The target was a bacterial phosphotyrosine protein phosphatase I domain-containing protein.

Target sequence: MNINFKKKKRILILCTGNSCRSQMAEGFFKKYKKDWEIKSAGIYPVALNSLAVRVMAAKGIDISGQKSKSVKKFISQSFDYVITVCDNAKESCPLFPGKAEYIHWDIEDPALVEGGTEFKFEKFMEVRNDIEKNILNFLKGIKD

Starting nanobody, numbered sequentially along the chain: EVQLVESGGGLVQAGGSLRLSCVASGITFDSLMMAWYRQPPGNERDWVATIMFSYTDYADSVKGRFTVSRDNAKNTLYLQMNSLEPEDTATYYCWDFDNLIWGQGTLVTVSS

Backbone model:
């Protein structure tokens, strides 16, 4: 890659609640691409999930200061990539200005799992790892 | 009164080993998730290792050299530090994610 064509990217990660998957994705993107603009949002936002905070903290990534927010906050903004992480977000994703590439990752909602504390933690870790894998694969496909 | 107290720090030569302990007192030891952090002189606290159930994970800089463990009967979290390097010089803190408390820290100095 020629250094003269280095570009910062604007990323929006969208899920239904912006409580788990998109928040974890925001955390990983910020870790791996500190100079990019990383946003996450929800169709129907709900509070940041404490298990999401815990499983990210277990890998040394602090997302406790991130906030759940509505996709409506971003409707007038342009993005290089819009990534949806659940079917409802894919179906309800608005059209943003400009020429964003729209990408979908089919990620299980860990918040829907019932069980004991250890089982829930394991499911959140599985989803966290799946999200990191998708992000790393995505980043390898982008030549900057 | 609720406290975490670290011990086992000290001066050690490069290549040496230390075992840190973090003893919980004044609390029920029902914490699910605990971690070690360290603060090098003049720097921010950095994550070192986490333990929850049988799960452990480590910062890249310490993988293969450091081992976190716990003994619930003794309300104690441990950090075994082997093959110490001067860059490991820091104050080491334990953190309890469930009770949201820090220990007071124990200083580790690694001389070349």
């Amino acid at each position: 890659m020629n250094i003269n064509f280095k570009k910062k990217k604007r990323i929006l990660i969208l899920c239904t609640g912006n409580s788990c998957r998109s928040q974890m994705a925001e955390g990983f993107f910020k870790k791996y691409k500190k100079d990019w603009e990383i946003k996450s949002a929800g169709i129907y936002p709900v509070a940041l999930n404490s298990l999401a905070v815990r499983v990210m903290a277990a890998k040394g990534i602090d997302i406790s200061g991130q906030k759940s927010k509505s996709v409506k906050k971003f409707i007038s903004q342009s993005f290089d990539y819009v990534i949806t992480v659940c079917d409802n977000a894919k179906e309800s994703c608005p059209l943003f200005p400009g020429k964003a590439e729209y990408i979908h990752w089919d990620i299980e909602d860990p918040a829907l799992v019932e069980g004991g504390t250890e089982f829930k933690f394991e499911k959140f870790m599985e989803v966290r790892n799946d999200i990191e894998k998708n992000i790393l694969n995505f980043l390898k496909g982008i030549k900057d | 009164e609720v406290q975490l107290v670290e011990s086992g720090g000290g001066l050690v030569q490069a290549g040496g080993s230390l075992r840190l302990s973090c003893v919980a007192s004044g609390i029920t030891f029902d914490s699910l998730m605990m971690a070690w952090y360290r603060q090098p002189p003049g720097n921010e606290r950095d994550w070192v290792a986490t333990i929850m159930f049988s799960y452990t994970d480590y910062a890249d800089s310490v993988k293969g050299r450091f081992t976190v463990s716990r003994d619930n009967a003794k309300n104690t979290l441990y950090l075994q530090m082997n093959s110490l390097e001067p860059e490991d010089t820091a104050t080491y803190y334990c953190w309890d994610f469930d009770n949201l408390i820090w220990g007071q820290g124990t200083l580790v100095t690694v001389s070349s």

All structures here were computed, and every effect on binding comes from a calculated interface score rather than a measurement.

Round 1 changed the nanobody from M to W at position 33 in CDR1 and from Y to I at position 55 in CDR2. The variant was far inferior by the score to the incumbent, the best design so far and here the starting one. M33 had rested against the target's R54, A57 and A58, and Y55 against its M125, but the model could not reliably place the variant. A bulky indole may have crowded the helix, or isoleucine may have fallen short of M125; the paired edits could not be judged separately.

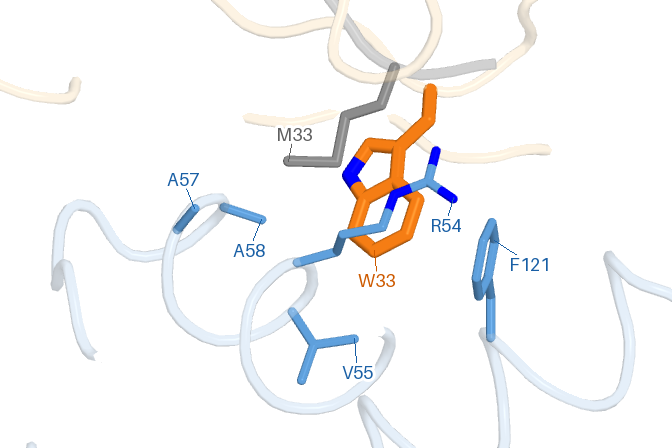
M to W at position 33 near target R54, A57, A58 and F121, with the old side chain gray, the new one orange and target residues blue. Throughout, dashed lines are the polar contacts of just the one model drawn; the description keeps to bonds found in a majority of the models.

Round 2 tried Y to D at position 55 alone, which by the model made binding far less likely. The tyrosine had lain against the target's M125, and without it no dependable binding mode emerged. A short, charged aspartate was probably a poor substitute for a ring beside a nonpolar methionine.

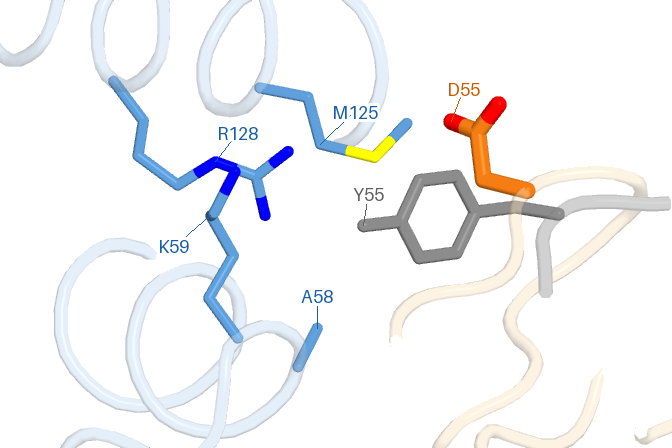
Y to D at position 55, with target K59, M125 and R128.

In round 3, the edit was D to R at position 98 in CDR3, and the score rated it far inferior. D98 had formed a salt bridge with the target's R54. Reversing the charge presumably turned attraction into repulsion, and the predicted complex became uncertain.

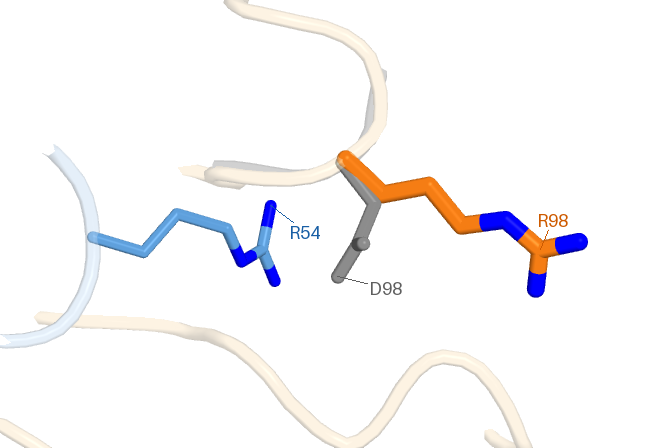
D to R at position 98 beside target R54, with the variant laid onto the earlier design's pose.

Round 4 made the edit D to N at position 98. The model judged this variant far less likely to bind than the incumbent and could not settle on its placement. Asparagine has nearly the shape of aspartate and can form hydrogen bonds, but it is neutral. Together with round 3, this suggested that the target's R54 needed a negatively charged partner.

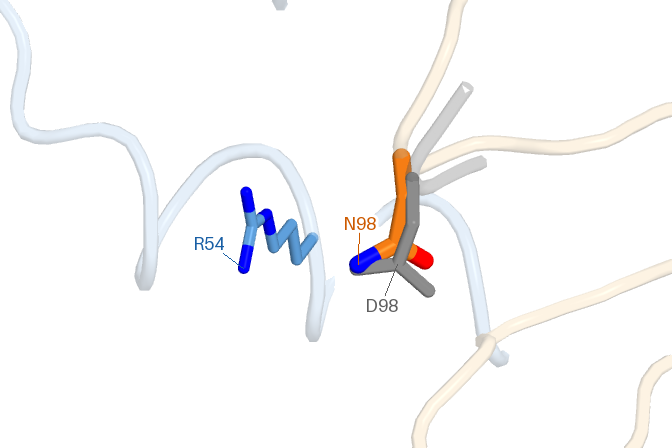
D to N at position 98 beside target R54.

Y to E at position 55 followed in round 5 and was far inferior by the score. The tyrosine's contact with the target's M125 gave way to an unreliable complex. Glutamate reaches farther than aspartate, yet extra length brought no rescue. All three replacements tried here lacked the aromatic ring, so its broad surface was plausibly what mattered.

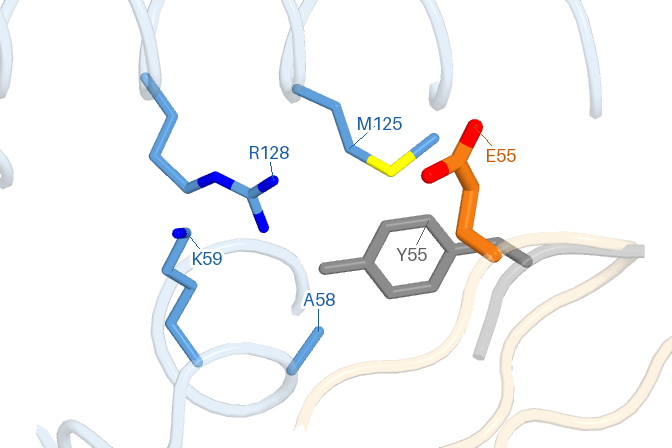
Y to E at position 55, with target K59, M125 and R128.

Round 6 introduced M to G at position 52 in CDR2, leaving the nanobody far less likely to bind, by the model. M52 had leaned against the target's F121, and the variant had no clear docking arrangement. Glycine offers no side chain to cover that ring and can also loosen a loop, either of which could explain the loss.

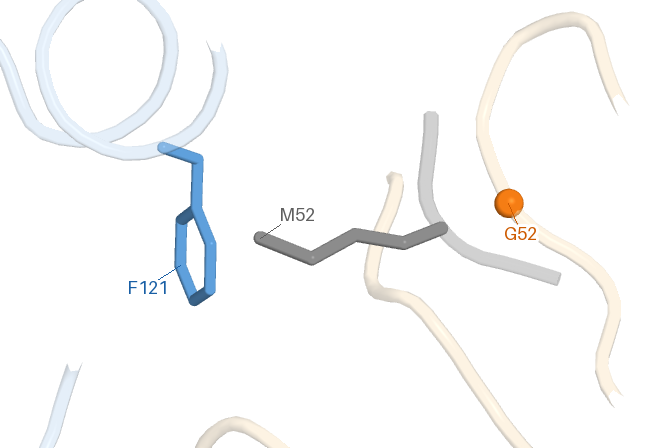
M to G at position 52 near target F121.

Round 7 combined T to V at position 50 in CDR2 with F to Y at position 97 in CDR3. By the score, the pair was far inferior to the incumbent. T50 had touched the target's A58 and F97 its A57, but the new complex was too uncertain to interpret. One edit removed a hydroxyl and the other added one. Such small changes can matter at a close fit, though the responsible edit remained unknown.

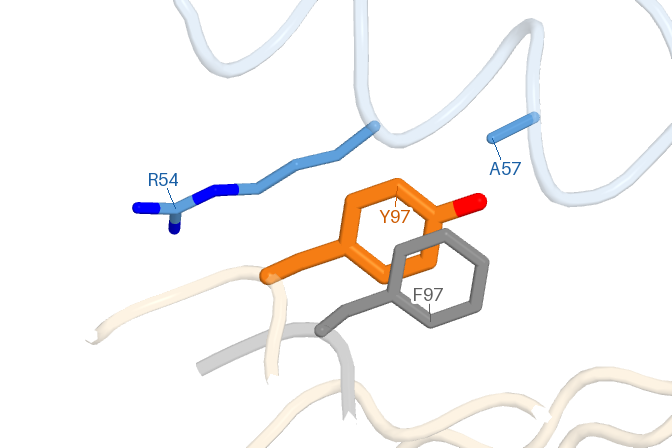
F to Y at position 97 near target R54 and A57.

For round 8, the edit was M to Y at position 33, and predicted binding became far less likely. Methionine's contacts with the target's R54, A57 and A58 had no trustworthy counterpart in the variant. A flexible chain can mould itself to a helix surface, whereas a rigid ring may have been harder to accommodate. The starting design remained the incumbent.

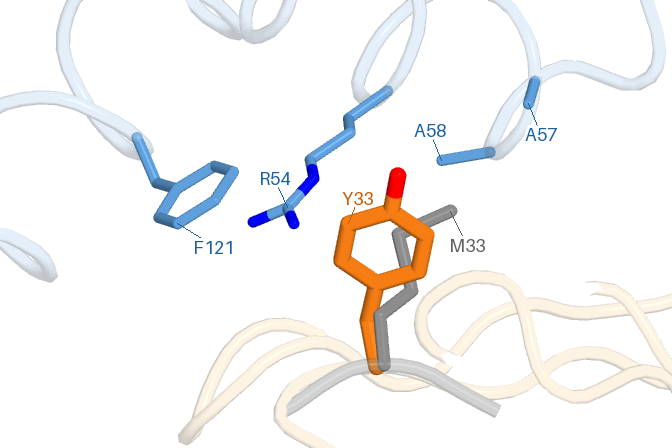
M to Y at position 33 near target R54, A57, A58 and F121.

Round 9 changed D to E at position 57 in CDR2. This variant was far superior by the score and became the incumbent. D57 had formed a salt bridge with the target's K59. E57 instead lay along the target's A58 and K59 and paired its charge with R128. Elsewhere, the nanobody's framework residue W47 gained contact with target A58, and its Y55 with target E122. One extra methylene apparently let the side chain touch one target helix while reaching a charge on another, which may have seated the whole nanobody better.

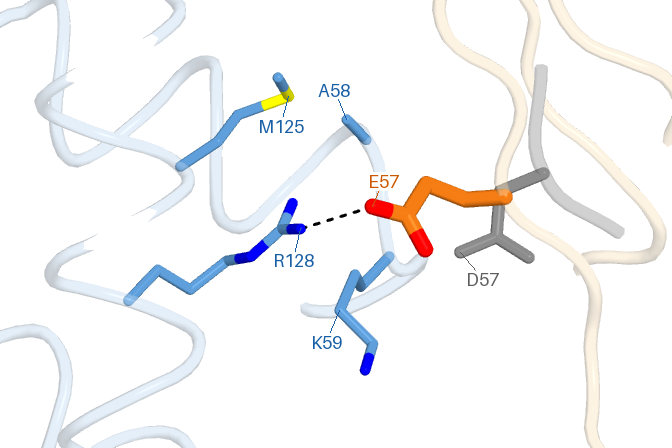
D to E at position 57, with target A58, K59 and R128.

With E57 carried forward, round 10 added L to I at position 32 in CDR1 and M to V at position 52. The model found the result plainly more likely to bind, so both edits entered the incumbent. Residue 32 only grazed the target's R54 before and after, while V52 met the target's F121 just as methionine had. Compact, branched valine may have supplied nonpolar surface with less flexibility. However, the unchanged contacts did not explain the gain, and neither edit could be credited alone.

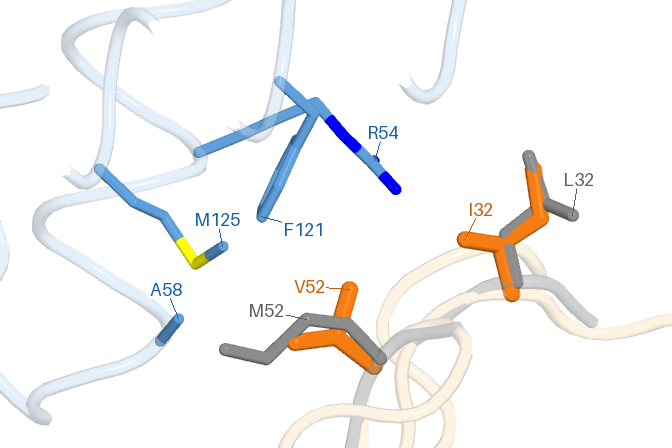
M to V at position 52 and L to I at position 32, with target R54, A58 and F121.

Round 11 tested V to F at position 52, which proved plainly inferior to the new incumbent by the score. F52 still touched the target's F121, but its neighbours' contacts shifted. The nanobody's F53 lost F121, its M33 gained that residue, and its Y55 gained target E118. The larger ring probably disturbed a good arrangement around F121. With the glycine result, this pointed to a nonpolar side chain of moderate size.

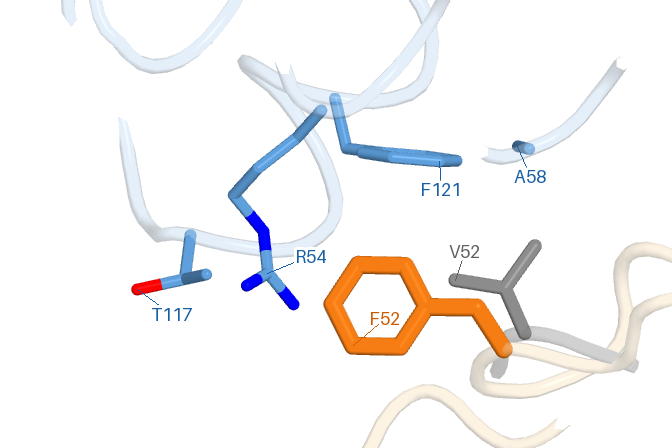
V to F at position 52, with target R54, A58, T117 and F121.

In round 12, M to Y at position 33 was tried on the updated incumbent. By the model, it was plainly less likely to bind. In this background M33 touched only the target's A58, whereas Y33 hydrogen-bonded to the backbone of target R54 and A58 and pressed against R54, A58 and F121. These richer contacts did not account for the decline. A ring may have strained the fit, consistent with rounds 1 and 8, and added contacts evidently did not guarantee a better design.

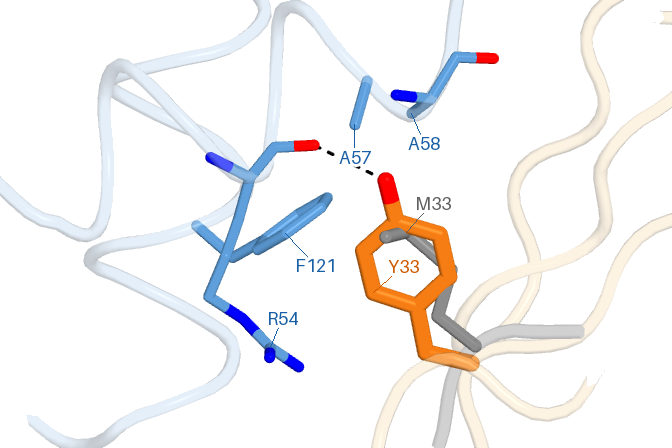
M to Y at position 33 in the updated design, with target R54, A58 and F121.

Round 13 paired T to N at position 50 with V to M at position 52, and the score placed the variant far below the incumbent. T50 had both touched the target's A58 and hydrogen-bonded to its backbone, while V52 had met its F121. After the edits, the model found no convincing placement. Methionine at 52 had been tolerated earlier, so suspicion fell on asparagine, whose amide may not have reproduced threonine's geometry. Loss of that hydrogen bond might also explain round 7, but position 50 was never edited alone.

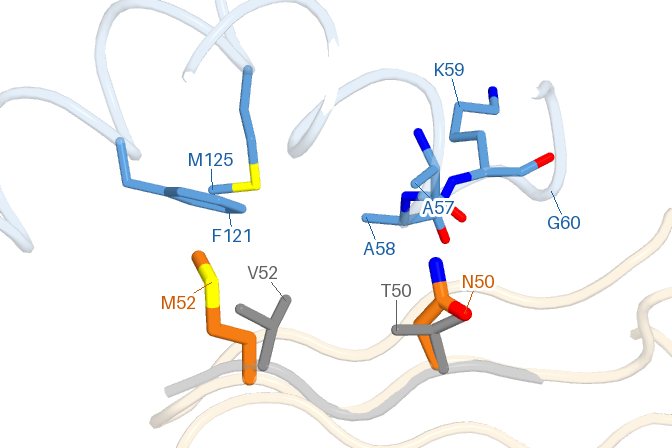
V to M at position 52 and T to N at position 50 near target A58 and F121, with the variant laid onto the earlier design's pose.

Round 14 made the edit F to R at position 53 in CDR2. Binding was far less likely, according to the model. F53 had spanned the target's E118 and F121. R53 stayed against E118 and formed a salt bridge with it but lost F121, while the nanobody's M33 picked up target A57. The new ion pair, perhaps weakened by exposure to water, seemingly could not repay the lost aromatic contact.

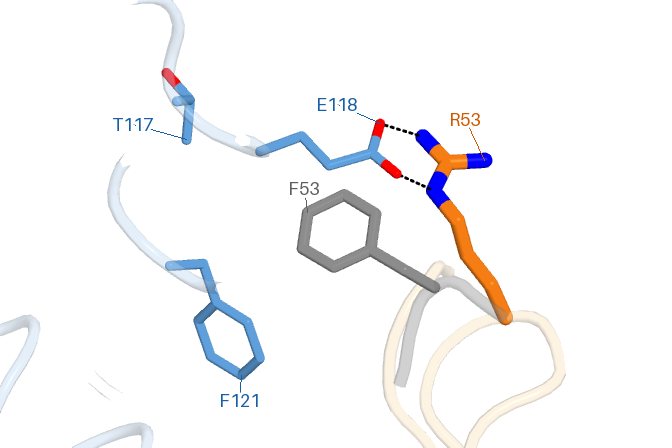
F to R at position 53, with target T117, E118 and F121.

F to W at position 97 came in round 15 and was about level by the score, so the incumbent stayed. Both rings lay against the target's R54 and A57. The site appeared to have room for a larger aromatic group without rewarding it, which also argued against bulk at this position as the problem in round 7.

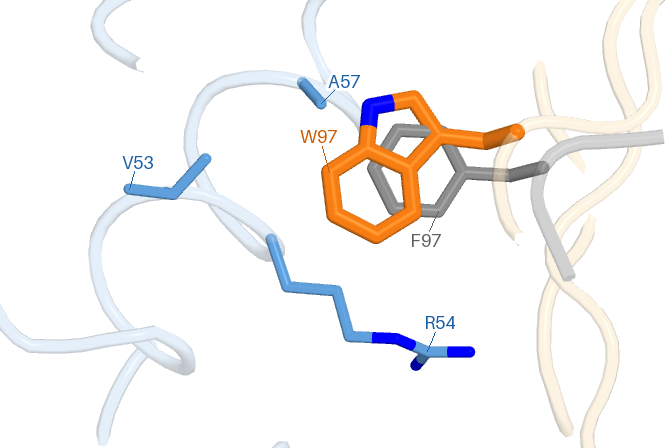
F to W at position 97, with target V53, R54 and A57.

The best design overall came from round 10 and carried L to I at position 32, M to V at position 52 and D to E at position 57. It was far superior to the start by the score, and its interface was predicted with confidence.

Final sequence: EVQLVESGGGLVQAGGSLRLSCVASGITFDSIMMAWYRQPPGNERDWVATIVFSYTEYADSVKGRFTVSRDNAKNTLYLQMNSLEPEDTATYYCWDFDNLIWGQGTLVTVSS

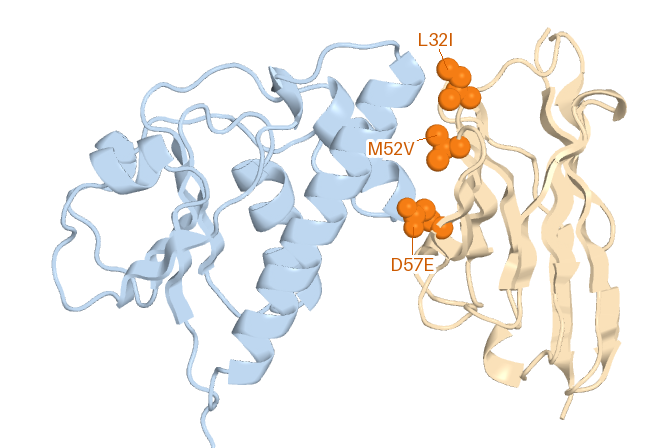
The whole final complex, with the target pale blue, the nanobody pale orange and side chains that differ from the start as orange spheres.

For this target, the predictions favored a largely nonpolar binding surface supported by two acidic side chains. On the nanobody, D98 paired with target R54, and E57 had the length to reach target R128. Target F121 was best covered by a compact nonpolar residue at 52 together with F53, while Y55 lay against target M125 and hydrogen-bonded to E122. Around target A58, the model favored flexible M33 and retained W47 and T50, the threonine supplying a hydrogen bond to the backbone. Position 97 accepted either F or W against target R54 and A57. The predictions argued against neutralizing or reversing the charge at 98, placing large rings at 33 or 52, stripping 52 to glycine, or trading the rings at 53 and 55 for charged groups.